Client: The target is Transposase IS111A/IS1328/IS1533 N-terminal domain-containing protein, from a termite gut metagenome.

Target sequence: MKKIIMGMDVSKQSVDVCVIFGDDILLEKQISNTISCIESFLQSFLKKHSFSVSDVLVCAEYTGKYTYPLCPSCRKVGVDLWLEPLRY

Starting antibody Fv, numbered sequentially along each chain: VH: EVQLQQSGAELVRPGALVKLSCKASGFSITGSLIHWVKQRPEQGLELIGWINILRDKPIYDPKFQDKASITADTSSNTAYLQLSSLTSEDTAVYYCARELRESLDYWGQGTTLTVSS VL: DIKMTQSPSSMSASLGESVTITCKASRDLDWYLSWYQQKPWKSPKTLIYYADKLEDGVPSRFSGSGSGQDYSLTISSLESDDTATYYCLQNEDSPYTFGSGTKLELK

In silico complex, binder last:
Amino acid sequence: MKKIIMGMDVSKQSVDVCVIFGDDILLEKQISNTISCIESFLQSFLKKHSFSVSDVLVCAEYTGKYTYPLCPSCRKVGVDLWLEPLRY
Amino acid sequence: EVQLQQSGAELVRPGALVKLSCKASGFSITGSLIHWVKQRPEQGLELIGWINILRDKPIYDPKFQDKASITADTSSNTAYLQLSSLTSEDTAVYYCARELRESLDYWGQGTTLTVSS
Amino acid sequence: DIKMTQSPSSMSASLGESVTITCKASRDLDWYLSWYQQKPWKSPKTLIYYADKLEDGVPSRFSGSGSGQDYSLTISSLESDDTATYYCLQNEDSPYTFGSGTKLELK
């Protein structure tokens, strides 16, 4: 169903993105941890590769306030987001 | 093992139409981004276009928009480049290539097309 | 579309020397640039992707650098096998565009 999996490793100021297409890494990139930069990355990726929002699942660990820009960015673009709870 | 096997050399007349093939083995083209690249004799590389096979959506460089048609057949794991209204400017080697890891990471061996009057 | 200016168009160098080939883009590529080696009658081969990442099996004497609009490929300790034409490719935006190529010849 989801053919594009975007793993996002969120830090205070940056996000490390790894994009999986099928069984292979399509790209890896570091972006700023801001709503505008995450939204820009997602929109540019979809346009550049001609994918639809329904092809994409974004995955990240929930890290509290550092994950704050991710949810509104994904919601605005229309991609699904999975936040994995931190393990204690 | 990953391979892209392209069809054999073609000698055609001006105004004709030709369809070149690129058969993948060792991976599925359905989960791939396949590009076509032109190289005229002793010239550089030019990207013609590519196809997102998942979406069945070809994208072309504007200068090839009216020249090229890119398709794929998932049942035979093969991508195709069709060139129409051939002229001497179309004489070139044509490569197919796969996009992964932010590059064209695997290339076919190339197909030589000669358009001769 | 993004214009790529590659220089020099050709060069000669001696075994063991280092050479640098440059590509300048008409706008910021955000590291979306790769380098290819093509020997006569052969398909291109990937050397560097994402500006500075070395493809598996490529000798470490090849290195990429740069950011923004300006990128370079450096080949250190040149060997005779390095005689080839080198191309950059921007993959920041479709249509992807190649540089014009640099022919490297060892003297």

Consultant: All structures here are models, and the binding effects are computed from them rather than measured.

Client: What does heavy-chain R55K + light-chain W31Y do?

Consultant: Predicted binding is improved, and this variant becomes the baseline. In CDR-H2, Lys55 keeps the arginine's salt bridge with target Asp55, packs against that residue and adds a hydrogen bond to target Ser52. Heavy-chain Arg101 also gains a salt bridge with target Glu28. Neither aromatic residue at light-chain 31 makes steady contact, so the lysine is the likelier contributor, though the changes aren't separated.

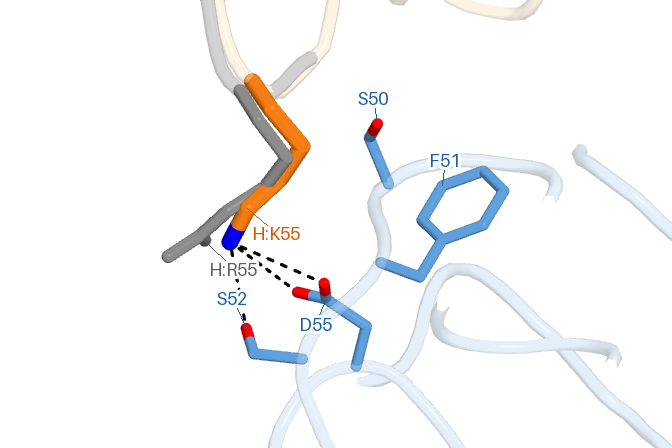
Heavy-chain R55K near target Ser52 and Asp55, with the old side chain gray, the new one orange and target residues blue. Throughout, dashed lines are the polar contacts of just the one model drawn; the text goes by what most predictions agree on, which may be fewer bonds.

Client: How about heavy-chain L33M + L100F with light-chain S94Y?

Consultant: Computed binding goes down sharply, and the complex can't be modelled reliably. In the baseline, heavy-chain Leu33 rests against target Phe21, Leu26 and His49, and Leu100 against target Asp24 and Leu26. Light-chain Ser94 only grazes target Lys48. Longer or bulkier side chains may crowd these sites, but no single change can be blamed.

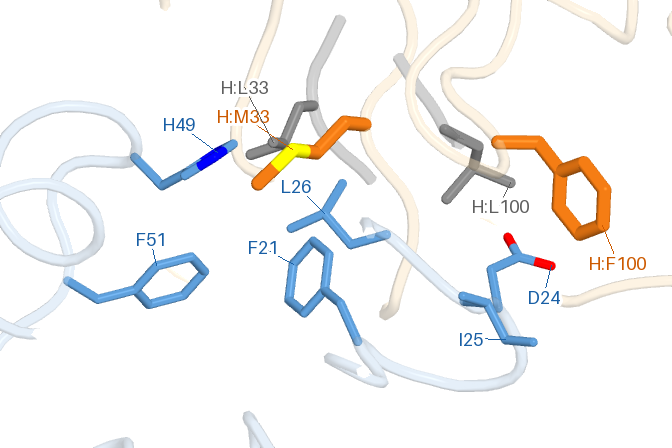
Heavy-chain L33M + L100F near target Phe21, Asp24, Leu26 and His49.

Client: And light-chain Y32L + D93F?

Consultant: That ranks lower. Tyr32 in CDR-L1 lies against target Lys29, whereas leucine just brushes target Lys48. In CDR-L3, Phe93 loses the aspartate's faint contact with that same Lys48. The heavy-chain Arg101 salt bridge to target Glu28 and a light-chain Tyr50 hydrogen bond to target Lys29 also go. The added hydrophobic groups seem to find little to pack against.

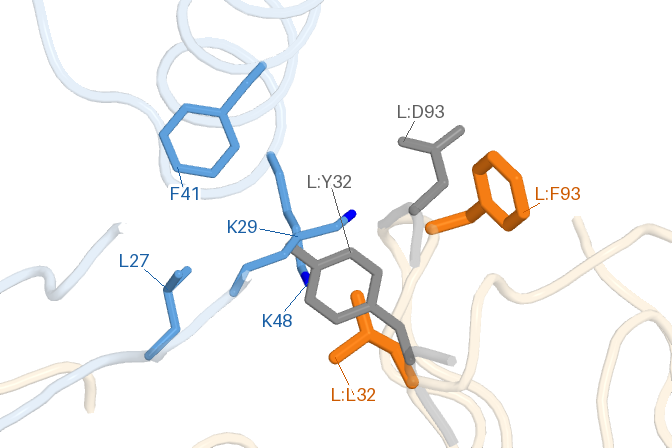
Light-chain Y32L + D93F near target Lys29 and Lys48.

Client: What happens with heavy-chain N52F alone?

Consultant: Predicted affinity falls steeply, with no dependable binding pose. Asn52 in CDR-H2 hydrogen-bonds to the backbone of target His49 and Ser50 while packing against target Phe51. A phenyl ring can't make those bonds and needs more room.

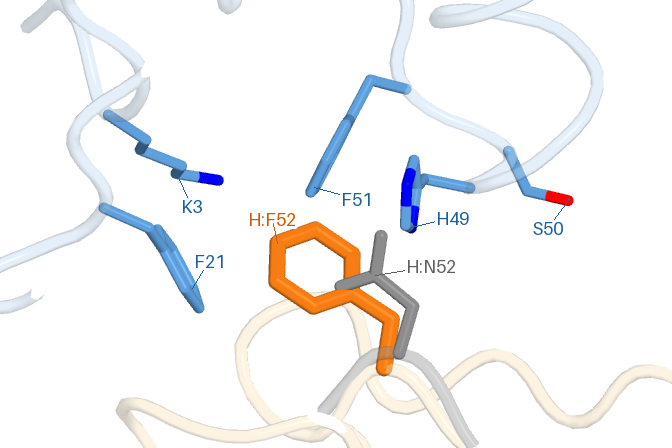
Heavy-chain N52F near target His49, Ser50 and Phe51.

Client: And heavy-chain N52I?

Consultant: It too ranks far lower and has no reliable pose. Isoleucine is closer to asparagine in size but also lacks the amide. Together, the two variants suggest that this position needs hydrogen bonding to the target backbone, which hydrophobic packing can't replace.

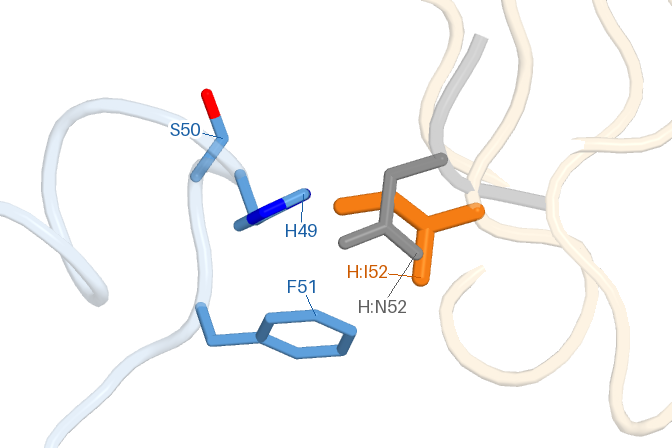
Heavy-chain N52I beside target His49, Ser50 and Phe51.

Client: What about heavy-chain G31L?

Consultant: This variant is predicted to bind much more tightly and becomes the baseline. Gly31 in CDR-H1 hardly reaches target Phe21. Leucine packs against that ring and against target Lys3 and Gly22, probably covering surface that glycine left open. Heavy-chain Arg98 also gains a salt bridge with target Asp24. With only one change, the gain belongs to G31L.

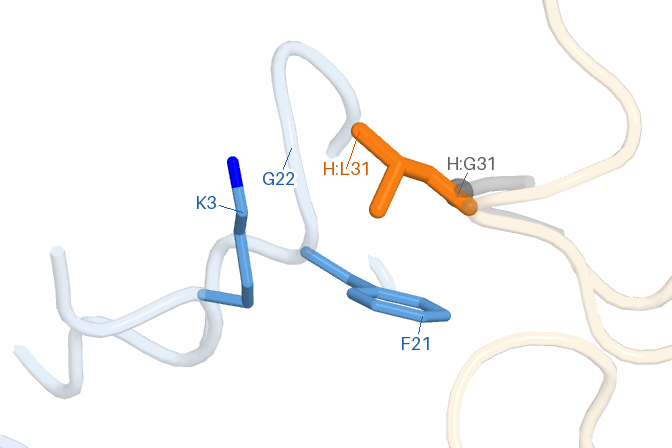
Heavy-chain G31L near target Lys3, Phe21 and Gly22.

Client: How does heavy-chain K55H + E102Y with light-chain Y32I fare?

Consultant: Predicted binding is greatly reduced. Heavy-chain His55 packs on target Phe51 and hydrogen-bonds to target Asp55, but gives up the salt bridge and the bond to target Ser52. In CDR-H3, Tyr102 still touches target Leu27 and Glu28, yet loses the glutamate's backbone pairing with target Leu26. Light-chain Ile32 leaves target Lys29, and light-chain Asp30 loses its backbone hydrogen bond there. Any of these losses could contribute.

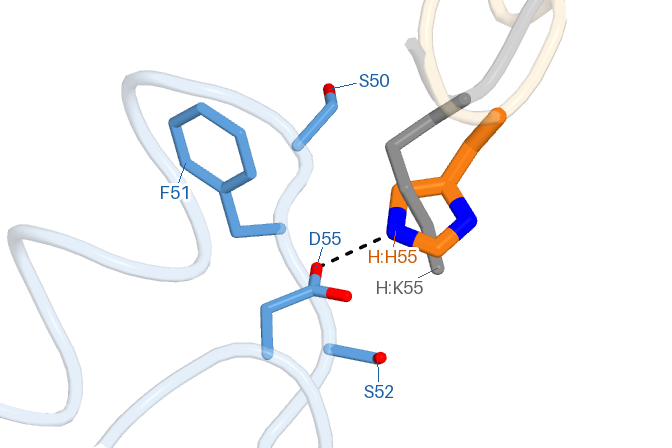
Heavy-chain K55H near target Phe51, Ser52 and Asp55.

Client: What of heavy-chain S32G with light-chain Y32W + D93Y?

Consultant: Computed binding drops a long way. Heavy-chain 32 only skims target Phe21 before and after. Light-chain Trp32 keeps contact with target Lys29 and adds target Leu27, but light-chain Asp30 again loses its backbone bond to that lysine. Light-chain Tyr93 gives up the aspartate's marginal contacts with target Lys47 and Lys48. Removing an acid near lysines may hurt, though the contacts don't fully explain so large a drop.

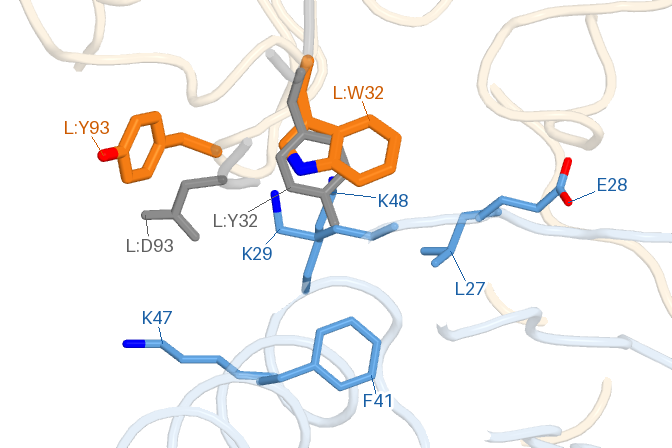
Light-chain Y32W + D93Y near target Leu27, Lys29, Lys47 and Lys48.

Client: What does heavy-chain R101I do?

Consultant: It ranks far lower, and its placement on the target is uncertain. Arg101 in CDR-H3 pairs backbone to backbone with target Ile25 and Leu26, on a strand, and packs against Ile25. Isoleucine could in principle make the same backbone bonds, so arginine's long, charged side chain probably matters too, perhaps because target Glu28 is nearby.

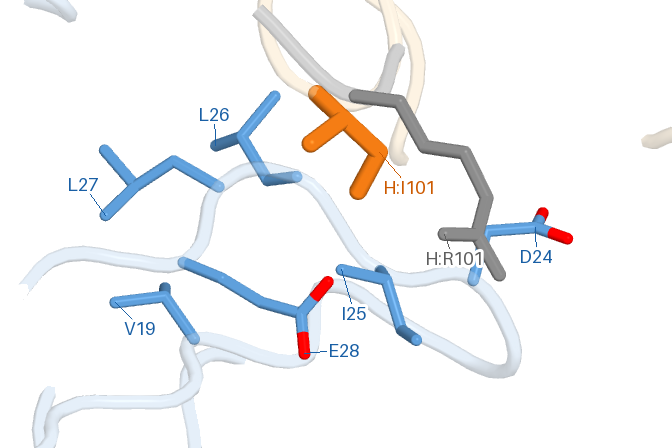
Heavy-chain R101I, laid onto the baseline's pose, near target Ile25, Leu26 and Glu28.

Client: And heavy-chain E99S + R101Y with light-chain S94Q?

Consultant: Predicted affinity falls heavily, again without a trustworthy pose. In the baseline, heavy-chain Glu99 has only glancing contact with target Leu26 and His49, as does light-chain Ser94 with target Lys48. Replacing heavy-chain Arg101 at the target strand is a suspect given R101I, but the other changes may share responsibility.

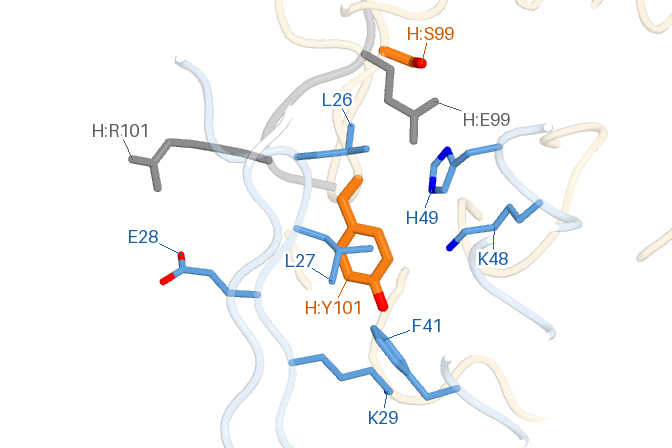
Heavy-chain E99S + R101Y, laid onto the baseline's pose, near target Leu26, Glu28 and His49.

Client: What about heavy-chain E99A by itself?

Consultant: The variant is predicted to bind far more weakly. Alanine keeps the slight touch on target Leu26 and loses the one on target His49, while light-chain Tyr96 stops packing against target Lys48. Such small shifts don't account for the result. The glutamate may support the shape of CDR-H3 or offset nearby positive charge.

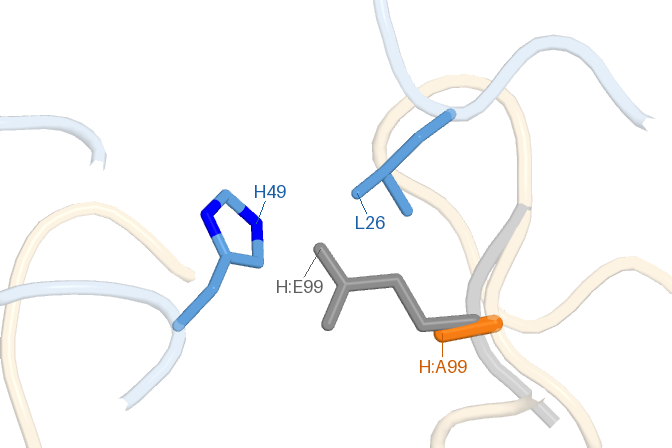
Heavy-chain E99A near target Leu26 and His49.

Client: And light-chain Y96S?

Consultant: Predicted binding is essentially unchanged, so the baseline stays. Tyr96 in CDR-L3 packs against target Lys48, and serine makes no lasting contact. That packing appears dispensable, which also makes its loss an unlikely explanation for E99A.

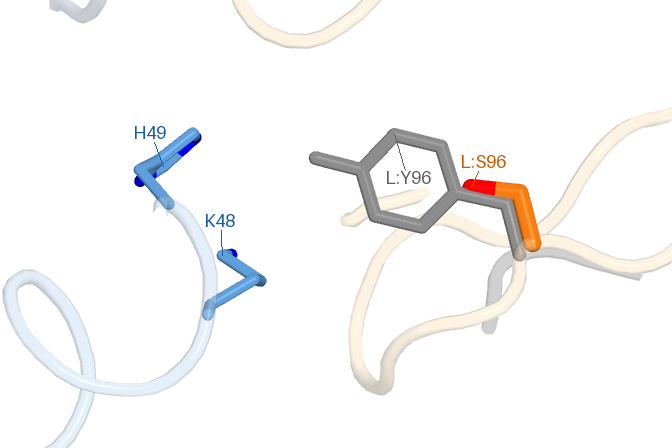
Light-chain Y96S near target Lys48 and His49.

Client: How about heavy-chain K55R with light-chain N91R?

Consultant: Computed binding goes down. Heavy-chain Arg55 keeps the salt bridge to target Asp55 and hydrogen-bonds to target Ser52 and Ser54, but loses the lysine's packing on the aspartate. Light-chain Arg91 loses the asparagine's backbone hydrogen bond to target Lys48 and only grazes that residue and target His49. Heavy-chain Glu102 gains a bond to target His49, while heavy-chain Leu33 leaves target Phe51. With gains and losses mixed, the cause is unclear.

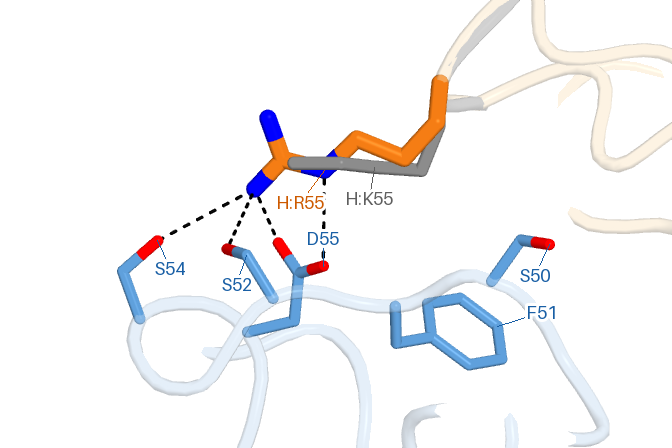
Heavy-chain K55R near target Ser52, Ser54 and Asp55.

Client: What happens with heavy-chain L100I and light-chain Y32P + N91R?

Consultant: Predicted affinity rises, and all three changes enter the baseline. Heavy-chain Ile100 packs on target Asp24 as leucine did. Light-chain Pro32 gives up target Lys29, while light-chain Arg91 this time keeps the backbone bond to target Lys48, despite their like charges.

Light-chain Tyr31 now packs on that lysine and light-chain Tyr96 no longer does. Heavy-chain Glu99 packs on target Leu26, and heavy-chain Glu102 hydrogen-bonds to target His49. Both heavy-chain gains also appeared in the previous variant, so they can't be the whole explanation. The loops may settle better together, but no one change earns the credit.

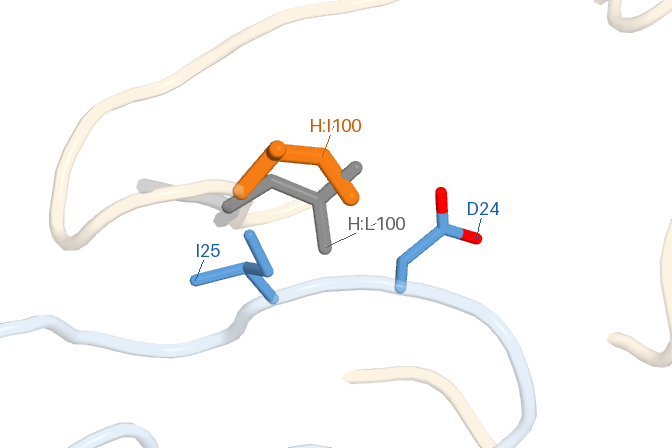
Heavy-chain L100I beside target Asp24 and Ile25.

Client: And heavy-chain L33M + K55G?

Consultant: That ranks much lower. Met33 keeps the leucine's contacts with target Phe21, Leu26 and His49 and adds target Phe51. Gly55 loses every contact with target Ser52 and Asp55. Heavy-chain Lys57 also leaves target Ser50, and light-chain Glu92 loses its backbone bond to target Lys48, although heavy-chain Glu102 gains a salt bridge there. Removing Lys55 looks the likelier cause, but methionine isn't cleared.

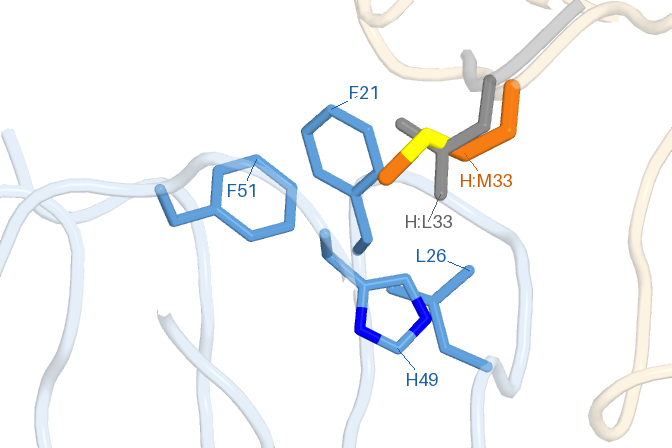
Heavy-chain L33M near target Phe21, Leu26, His49 and Phe51.

Client: What does heavy-chain L31N with light-chain E92Y do?

Consultant: Predicted binding is reduced. Heavy-chain Asn31 still meets target Phe21 and Gly22 but loses target Lys3, and its amide probably suits this patch less well than leucine. Light-chain Tyr92 loses the glutamate's backbone bond to target Lys48, and light-chain Tyr31 stops packing there. Heavy-chain Glu102 trades its bond to target His49 for a salt bridge with target Lys48, and light-chain Asp30 loses its backbone bond to target Lys29. Either change could be responsible.

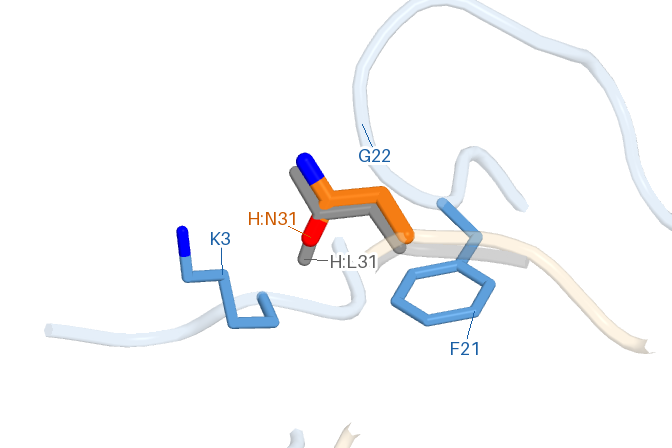
Heavy-chain L31N near target Lys3, Phe21 and Gly22.

Client: How about heavy-chain L54S + E102K with light-chain Y96F?

Consultant: Computed binding falls sharply, and no clear pose emerges. In the baseline, heavy-chain Leu54 covers target Lys3 and Phe21, which serine is probably too small to do. Heavy-chain Glu102 engages target Leu26, Leu27 and His49, and reversing its charge near target Lys48 may cause repulsion. Light-chain Tyr96 hardly touches that lysine, so I suspect the heavy-chain changes more.

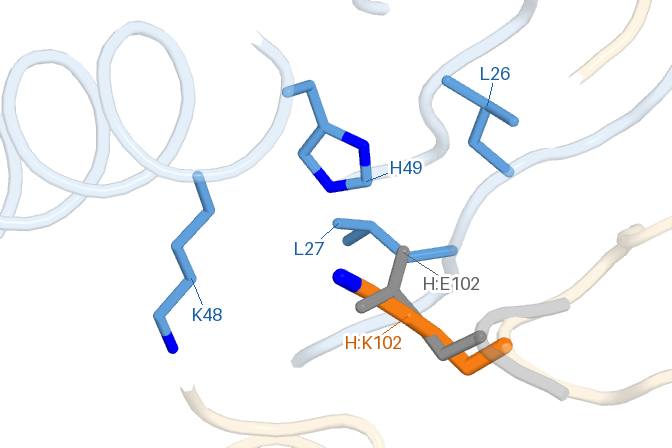
Heavy-chain E102K near target Leu26, Leu27, Lys48 and His49.

Client: Which design is best overall?

Consultant: The one carrying heavy-chain G31L + R55K + L100I and light-chain W31Y + Y32P + N91R. It is predicted to bind much more tightly than the start, and its interface is modelled with confidence.

Final sequence: VH: EVQLQQSGAELVRPGALVKLSCKASGFSITLSLIHWVKQRPEQGLELIGWINILKDKPIYDPKFQDKASITADTSSNTAYLQLSSLTSEDTAVYYCAREIRESLDYWGQGTTLTVSS VL: DIKMTQSPSSMSASLGESVTITCKASRDLDYPLSWYQQKPWKSPKTLIYYADKLEDGVPSRFSGSGSGQDYSLTISSLESDDTATYYCLQREDSPYTFGSGTKLELK

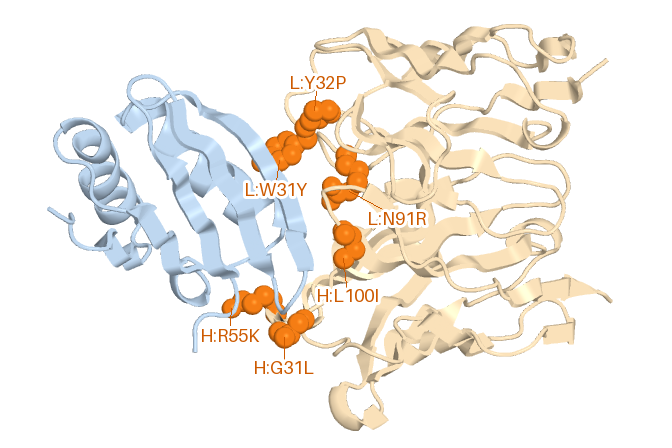
The whole final complex, with the target pale blue, the binder pale orange and side chains that differ from the start as orange spheres.

Client: What does this target want from a binder?

Consultant: The predictions favor hydrophobic cover around target Phe21, supplied by heavy-chain Leu31, Leu33 and Leu54, with Leu31 the best-supported gain. They favor heavy-chain Asn52 for bonding to the backbone of target His49 and Ser50, and a positive residue, probably lysine, at heavy-chain 55 facing target Asp55.

Along the target strand, the favored CDR-H3 pairs its backbone with target Ile25 and Leu26 through Arg101 and Glu102. It also keeps Glu99 by target His49, with Arg98 and an aliphatic residue at 100 by target Asp24. On the light chain, the best design holds target Lys29 with Asp30, target Leu27 and Glu28 with Tyr50, and target Lys48 with Tyr31 and backbone bonds from positions 91 and 92. Light-chain 96 can do without its ring, and light-chain 32 need not touch the target.

The predictions disfavor hydrophobic replacements for heavy-chain Asn52 or Arg101, and trimming heavy-chain Glu99. Less certainly, since those changes came in groups, they argue against removing the charge at heavy-chain 55, replacing heavy-chain Glu102, or swapping the acids at light-chain 92 and 93 for aromatic rings.